User: The target is a small molecule binding protein from Bacilli.

Target sequence: MDSLARRSRIQAVLTTSTKPISASQLAKQLHVSRQTVVGDVALLRAEGEAIVATLKGYEYEEQYQHKAILVCRHFPSDTADEMTRIVKAGGTIIDVVVTHPLYGQLKGMLQIKTVADVNLFIAKLKEQRGHLLSELTDGVHTHTIAYEKPEQLAAIQATLREAGYLYE

Starting binder: DEELEEFFDDEVEREVLKRVEEILKQFAKENGGEIIDLQDVFEKFRKEAKRHPKLGKYADAITEQIFTDLLAFLFFASSQ

Structure prediction before any mutation:
């Protein structure tokens, strides 16, 4: 399978999948190395494809009709509770933005939609050794939240405010 | 795997982290204060590592490992 056909196959698999697919899973399906899949996805993204990498794998970014930005502050140990409150109220946590004192605003894509996603994310964080970059700031961060109805945004804000996690 | 774990020792990790930091500095300078998407930083690192005489074999695996560590970094200070 030539490289153009392989990349088209990746698009087709990601378009039809209902869940993220890891580089290893794609490599197995396409009979190529994981390295090849990572490179193919990078080229697709460079060409403008809205493919995002999540902790669960690759997926196309969803088209969200309603989004809001929430500014949050809490201890790192409160992260599971914060995320659980958001998803139980019907929100999807699209991303996180943290302000680094040297590099500015850094964004990571999350795509956390369910409590199971929260649990998976927290489990992966606990496996990390924490070597990569020096200290984060004072726990202030933002999330882009997707929701379907205005009542859900209000409920998300209310449950976060109740817990003391909104930075207002 | 075991081969990657033996290759990715403390010295290699420090070299990789230094290069990722240089790329972050480049993005911060070029973006004029705009938000930096960490996925773009790691895609740039991956391309550079693939050309590296020693890192090239493991570039994608190294990039995947660091991506996971940086997501953890965004939520937790390294001050444990």
């Amino acid at each position: 399978m030539d490289s153009l056909a392989r990349r088209s196959r990746i698009q087709a698999v990601l378009t039809t999948s209902t869940k993220p697919i890891s580089a290893s899973q794609l490599a197995k399906q396409l009979h190529v190395s994981r390295q090849t899949v990572v490179g193919d996805v990078a080229l697709l993204r460079a060409e403008g494809e809205a493919i995002v990498a999540t902790l669960k794998g690759y997926e196309y970014e969803e088209q969200y009709q309603h989004k809001a930005i929430l500014v949050c502050r809490h201890f790192p140990s409160d992260t599971a509770d914060e995320m659980t409150r958001i998803v139980k109220a019907g929100g999807t946590i699209i991303d996180v933005v943290v302000t680094h004192p040297l590099y500015g605003q850094l964004k990571g894509m999350l795509q956390i939609k369910t409590v199971a996603d929260v649990n998976l994310f927290i489990a992966k964080l606990k496996e990390q050794r924490g070597h990569l970059l020096s200290e984060l700031t004072d726990g202030v961060h933002t999330h882009t939240i997707a929701y379907e109805k205005p009542e859900q945004l209000a409920a998300i804000q209310a449950t976060l405010r109740e817990a003391g996690y909104l930075y207002e | 795997d075991e081969e990657l774990e033996e290759f990715f020792d403390d010295e290699v990790e420090r070299e990789v982290l230094k290069r990722v930091e240089e790329i972050l500095k480049q993005f911060a300078k070029e973006n004029g204060g705009e938000i930096i998407d960490l996925q773009d930083v790691f895609e740039k690192f991956r391309k550079e590592a693939k050309r590296h005489p020693k890192l090239g074999k493991y570039a994608d695996a190294i990039t995947e490992q660091i991506f996971t560590d940086l997501l953890a970094f965004l939520f937790f200070a390294s001050s444990q």

Every structure and binding outcome here is a computed prediction rather than a measurement.

The first candidate makes the swaps A28I and F75Q. Binder A28 touches target Y103, and F75 sits among target T79, M83, V96, L110, F121 and H143. What happens?

Reply: It is predicted to bind worse. I28 still meets target Y103, but Q75 keeps only M83 and F121. A flexible amide may suit this largely greasy pocket poorly, though either swap could be responsible.

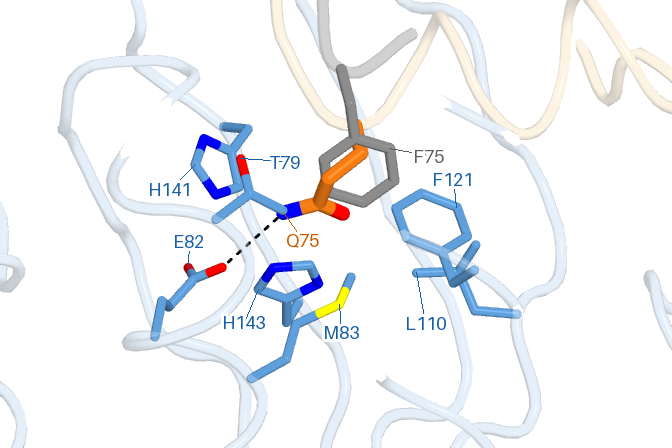
F75Q near target M83, L110 and F121, with the old side chain gray, the new one orange and target residues blue. Throughout, dashed lines are the polar contacts of just the one model drawn; only those that persist from model to model count as bonds in the text.

User: How about E64L with L74Q? E64 forms a salt bridge with target R34, and L74 rests against target V98 and L106.

Reply: The modelled interaction gets weaker, with no reliable placement for the binder. Removing a charge pair and putting a polar group against hydrophobic strand residues could both hurt.

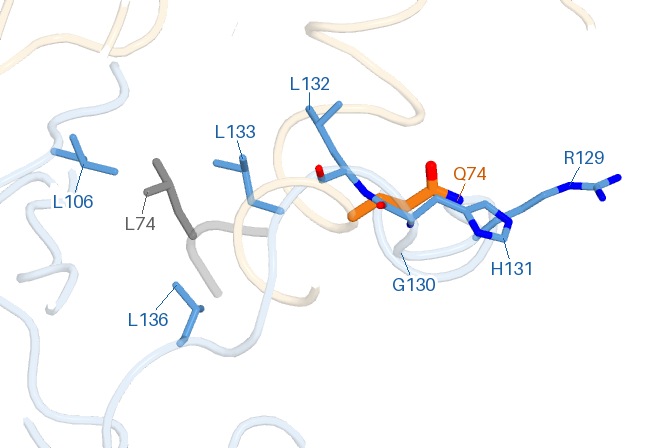
L74Q laid onto the parent's pose, near target L106, L132 and L133.

User: Next come L38S, K57Y and F67L. L38 pairs backbones with target K107, K57 has a backbone hydrogen bond to target Q35, and F67 grazes target A53.

Reply: The predicted loss is large, and the pose is uncertain. Those hydrogen bonds use the binder's backbone, so the contacts don't readily explain it. Shrinking L38 and F67 might loosen the binder's own core.

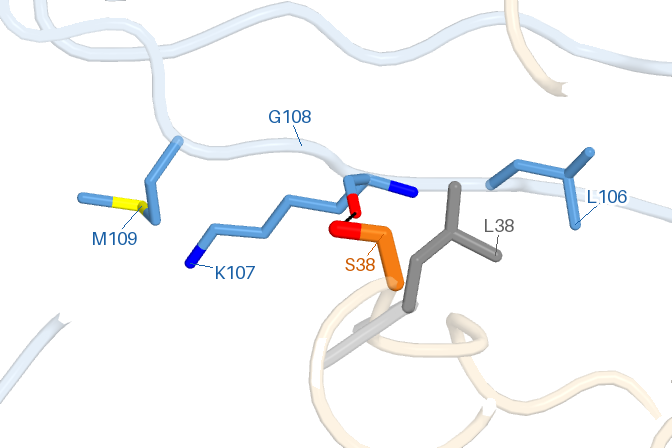
L38S beside target L106, K107, G108 and M109.

User: What about E34S, F75T and F76V? E34 brushes target Q105, F75 occupies the pocket by target M83 and F121, and F76 touches target P76 and L125.

Reply: It ranks about level, and the parent stays. S34 and V76 keep the old partners, while T75 holds only target V96 and F121. New contacts from binder A77 to target L136, and binder S78 to target V98 and H141, may compensate. Large rings at 75 and 76 seem dispensable in this combination.

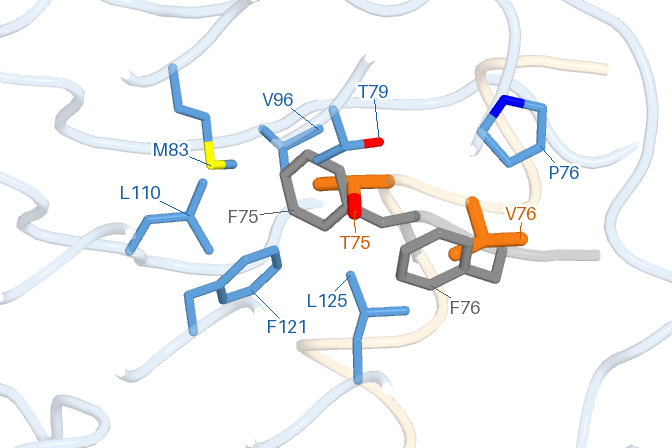
F75T and F76V among target P76, V96, F121 and L125.

User: And L24N with D60E? L24 leans on target Y103, and D60 on target Q35 and V38.

Reply: This candidate scores far below the parent and finds no dependable pose. Asparagine would offer the target's tyrosine ring less hydrophobic surface, and the longer glutamate might crowd the target's helix. The two effects can't be separated.

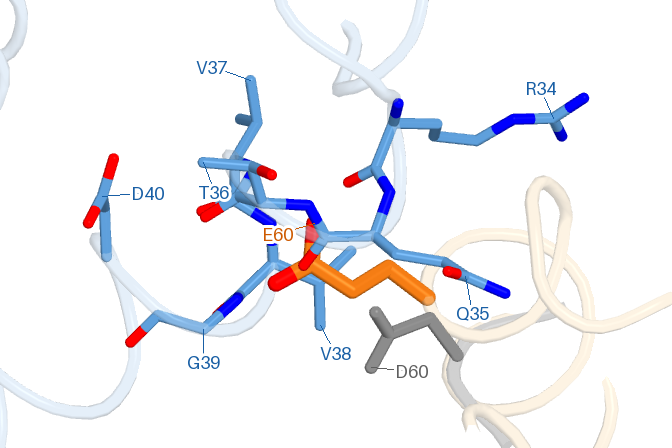
D60E laid onto the parent's pose, by target R34, Q35 and V38.

User: Suppose the swaps are L24I and I36R. Besides the L24 contact with target Y103, I36 touches target L106 and pairs backbones with Q105 and K107.

Reply: Predicted binding is much worse, and the binder's position is unresolved. Arginine puts a long, charged chain by a leucine and a lysine, which may upset the backbone pairing. However, L24 changes in this large loss and the previous one, so its shape may matter too.

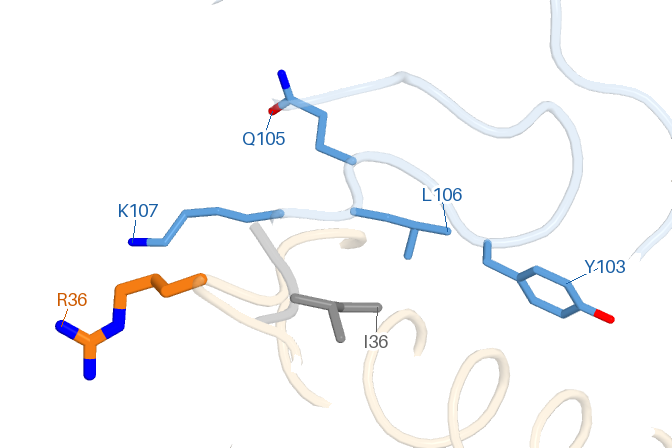
I36R laid onto the parent's pose, alongside target Q105, L106 and K107.

User: What do A28R and F75H do? A28 touches target Y103, and F75 lies in the pocket that includes target H143.

Reply: They bring a predicted gain, and this candidate becomes the parent. R28 lies against target Y103 and G104 and hydrogen-bonds to the L102 backbone. H75 keeps most pocket contacts and adds a hydrogen bond to target H143. Histidine plausibly combines a ring's packing with useful polarity, although the credit belongs to the pair.

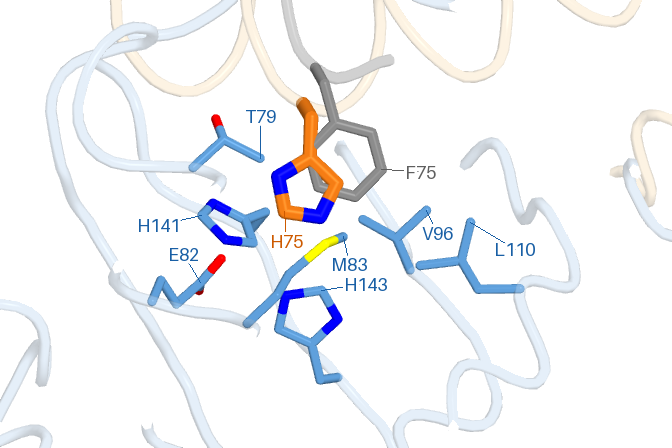
F75H among target T79, M83, V96 and H143.

User: Now E43A and L70K. E43 touches target A42 and forms a salt bridge with R45, while L70 contacts target L133.

Reply: The candidate ranks worse, and its pose shifts. A43 loses the bridge, and K70 leaves target L133, only skimming Q128. Binder L71 and L74 also lose contacts. The missing charge pair and the lysine on a hydrophobic face are both plausible causes.

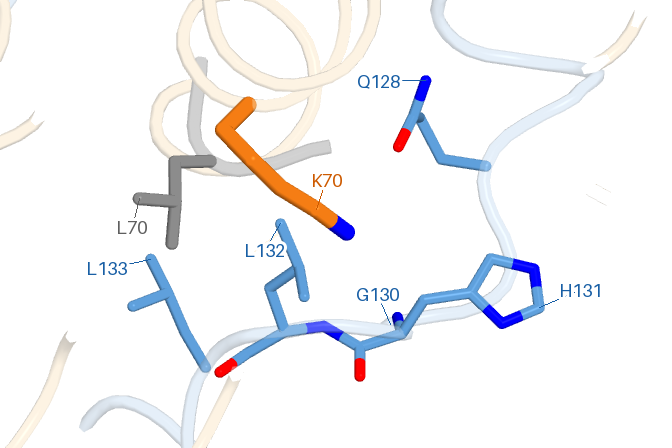
L70K near target Q128, L132 and L133.

User: How do E5G and L17F fare? E5 is marginally in contact with target R129, and L17 rests on target L132.

Reply: The modelled interaction is essentially unchanged, so neither is kept. G5 has no consistent partner, and F17 still meets target L132. That spot apparently accepts a larger hydrophobic group without rewarding it.

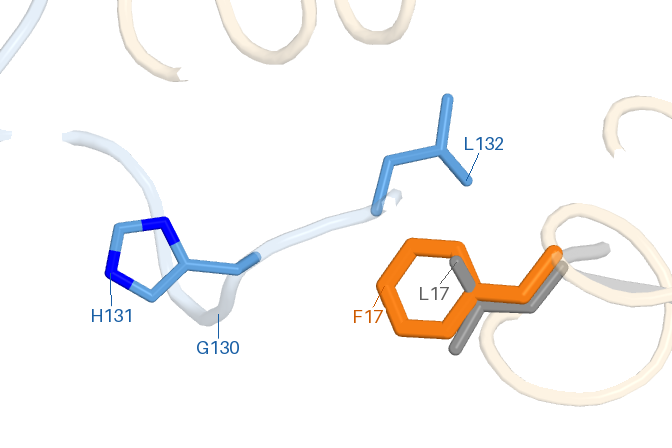
L17F beside target G130, H131 and L132.

User: Take Q39I, D69I and F73Y. Q39 touches target R45 and A53, D69 touches target Q128 and L132, and F73 lies along target H131 to S134 and L136.

Reply: Together they score below the parent. I39 keeps its neighbours, but I69 holds only target L132, and Y73 only L132 and L136. Binder I66 and L70 also let go of that target loop. Thinner packing there may explain the loss, without singling out one swap.

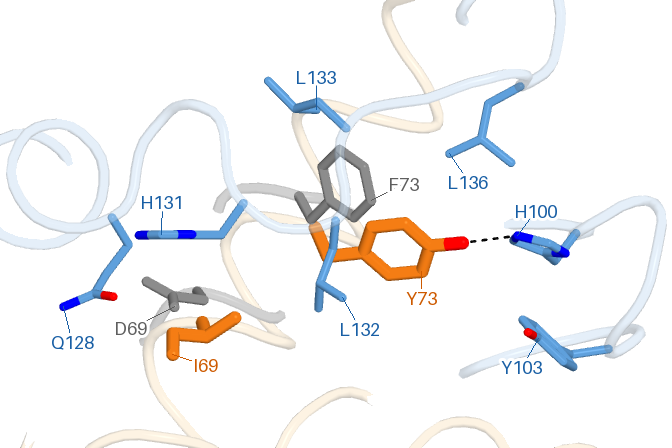
F73Y and D69I near target Q128, L132, L133 and L136.

User: What about I35P and L71M? I35 contacts target Q105 and K107, and L71 contacts target L55 and G108.

Reply: This one is predicted to bind better and takes over as parent. P35 touches target Q105, and M71 keeps the leucine's partners. Elsewhere, binder R46 hydrogen-bonds to the target Q35 backbone, and binder A77 pairs backbones with target T137. Proline may stiffen the binder's loop and methionine may fit more flexibly, but neither is tested alone.

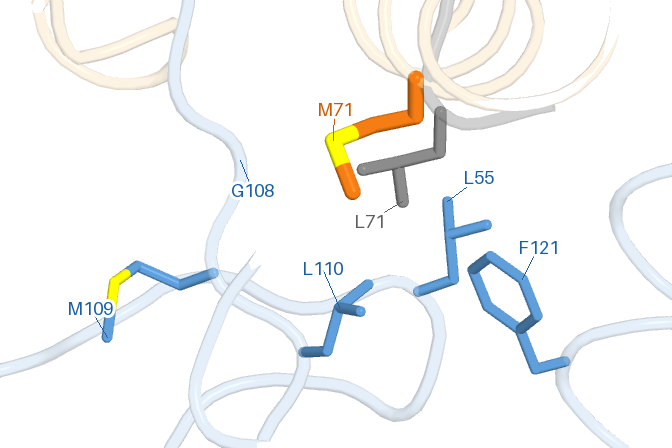
L71M near target L55, G108 and M109.

User: Next are E43D and S78A. E43 lies against target A42 and R45, forming a salt bridge with the latter, and S78 touches target P76.

Reply: The result is a predicted loss. D43 keeps the bridge but loses the packing, and A78 only brushes target H74 and G139. Hydrogen bonds from binder R46 to target Q35 and binder D69 to target Q128 disappear. The shorter acid may subtly alter how the binder sits.

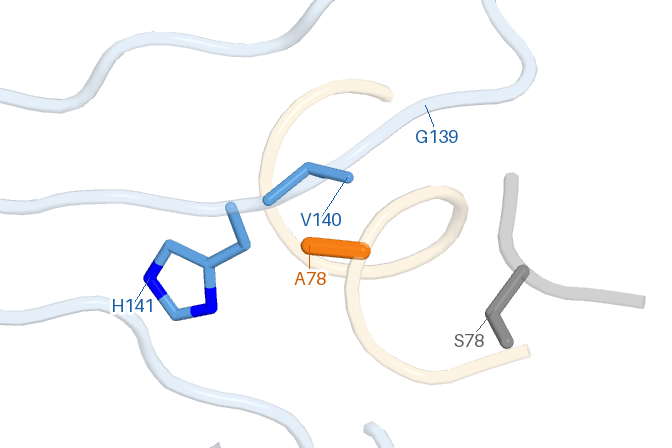
S78A near target G139, V140 and H141, with the parent laid onto the new pose.

User: And P35A with D37V? P35 touches target Q105, and D37 is just within reach of target R45 and K107.

Reply: It ranks far worse. A35 touches target Q105 and K107, and V37 grazes K107 and M109. Binder Q39 moves from target R45 and V52 to M109, while binder R46 approaches the likewise positive target R34. Losing proline's rigidity, or an acid near positive residues, could drive this rearrangement.

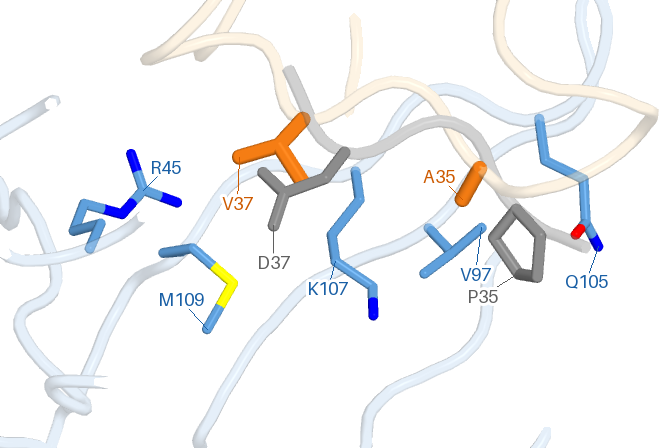
P35A and D37V near target R45, Q105, K107 and M109.

User: What if I66V joins E43D and S78A? I66 touches target L132, E43 target A42 and R45, and S78 target P76.

Reply: Again the modelled interaction is weaker than the parent's. V66 retains target L132, D43 keeps only its salt bridge, and A78 reaches target V98 and H141, with a backbone hydrogen bond to the latter. Binder Q39, F67 and H75 lose contacts, which may offset those additions.

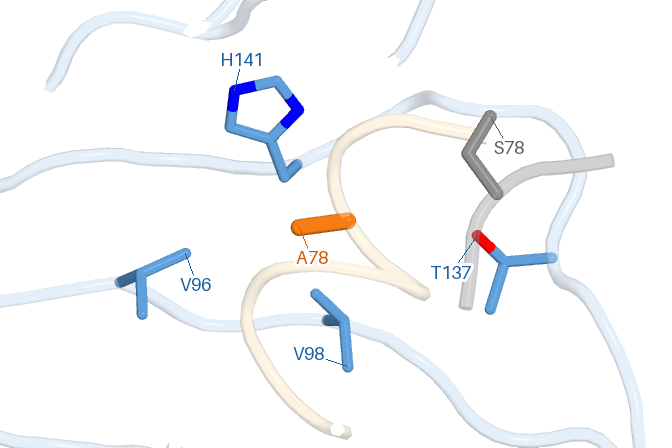
S78A near target V98, T137 and H141, with the parent laid onto the new pose.

User: Consider T68E, F73Y and S78A. T68 touches target L55 and Q128, F73 now touches target H100, L106 and L133, and S78 touches target P76.

Reply: This candidate scores above the parent and replaces it. E68 adds a hydrogen bond to target Q128, Y73 gives up target L106 but bonds to the E135 backbone, and A78 stays on target P76. The new bonds are a plausible reason. F73Y and S78A also appear in losing candidates, so their value may depend on the accompanying swaps.

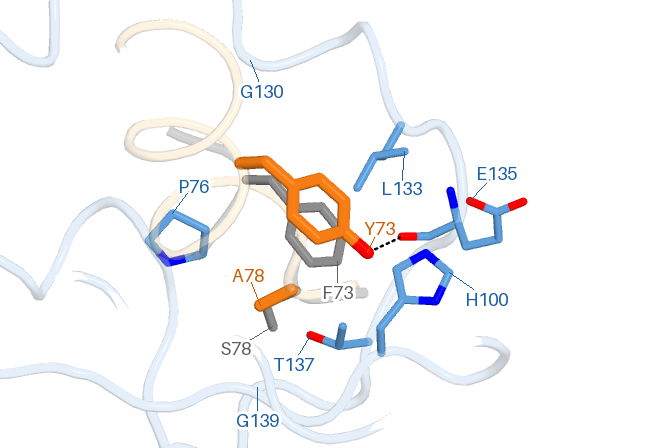
F73Y and S78A among target P76, H100, L133 and E135.

User: How about E21L and E43Q? E21 touches and hydrogen-bonds to target Y103, close to the similarly negative E135. E43 has its contact with target A42 and its salt bridge to R45.

Reply: Binding is predicted to be far worse. L21 only rests against target Y103, Q43 keeps only target A42, and the binder's first helix loses contacts with target L132 and L133. The lost hydrogen bond and salt bridge probably outweigh any relief from repulsion.

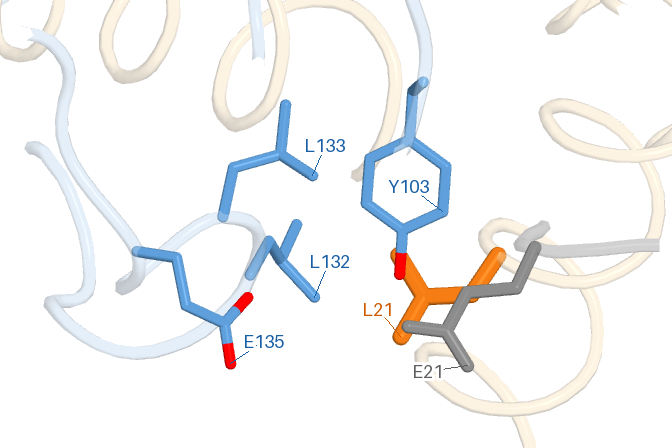
E21L near target Y103, L132, L133 and E135.

User: What happens with E43D and D60N? E43 meets target A42 and R45 as before, and D60 touches target Q35.

Reply: There is no clear predicted change, so the parent stands. D43 retains the salt bridge, while N60 touches target Q35 and V38 and hydrogen-bonds to the Q35 backbone. That bond may make up for the one binder R46 loses there. Aspartate at 43 thus appears tolerable in some company.

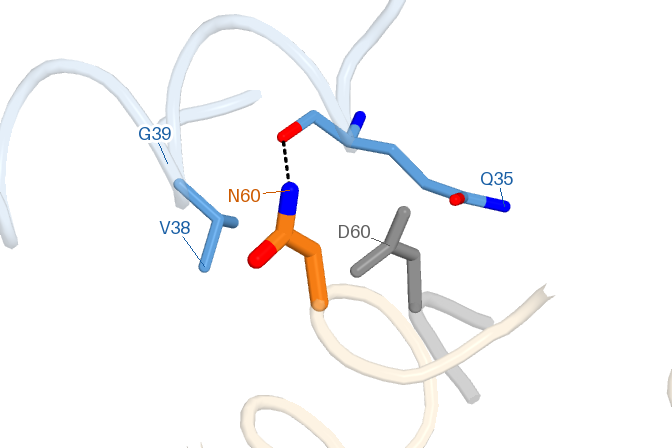
D60N beside target Q35, V38 and G39.

User: Which design is best overall?

Reply: The one carrying A28R, I35P, T68E, L71M, F73Y, F75H and S78A. It ranks far better than the start, with a confidently predicted interface.

Final binder: DEELEEFFDDEVEREVLKRVEEILKQFRKENGGEPIDLQDVFEKFRKEAKRHPKLGKYADAITEQIFEDLMAYLHFAASQ

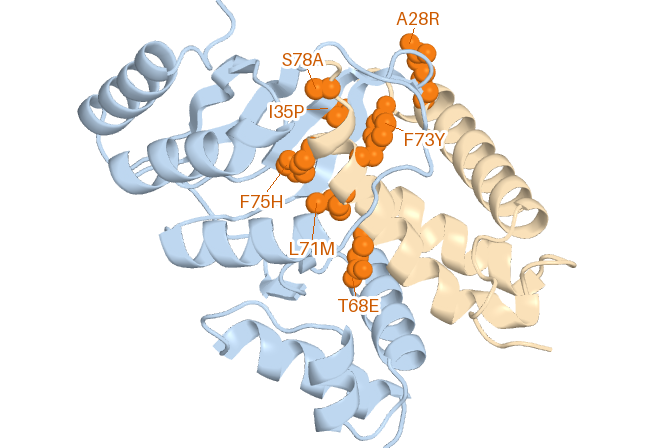
The whole final complex, with the target pale blue, the binder pale orange and side chains that differ from the start as orange spheres.

User: What does this target want from a binder?

Reply: The predictions favor a hydrophobic centre with well-placed polar partners around it, though grouped swaps leave individual contributions uncertain. Binder I36 and L38 pair backbones with the target strand at Q105 and K107, preferably preceded by P35 and with D37 retained. Hydrophobic side chains at binder 17, 24, 70, 71 and 74 cover target L132, Y103, L133, L55 and V98. The pocket by target V96 and F121 accommodates histidine at binder 75, although its hydrogen bond to target H143 is absent from the final model.

Around that centre, the favored binder has E21 and R28 at target Y103 and L102, E68 at target Q128, Y73 at the target E135 backbone, and acids at 43 and 64 facing target R45 and R34. The predictions argue against removing those acids, altering binder L24, putting charged or polar side chains at binder 36, 70 or 74, and trading the polar binder E21, Q39 or D69 for purely hydrophobic residues.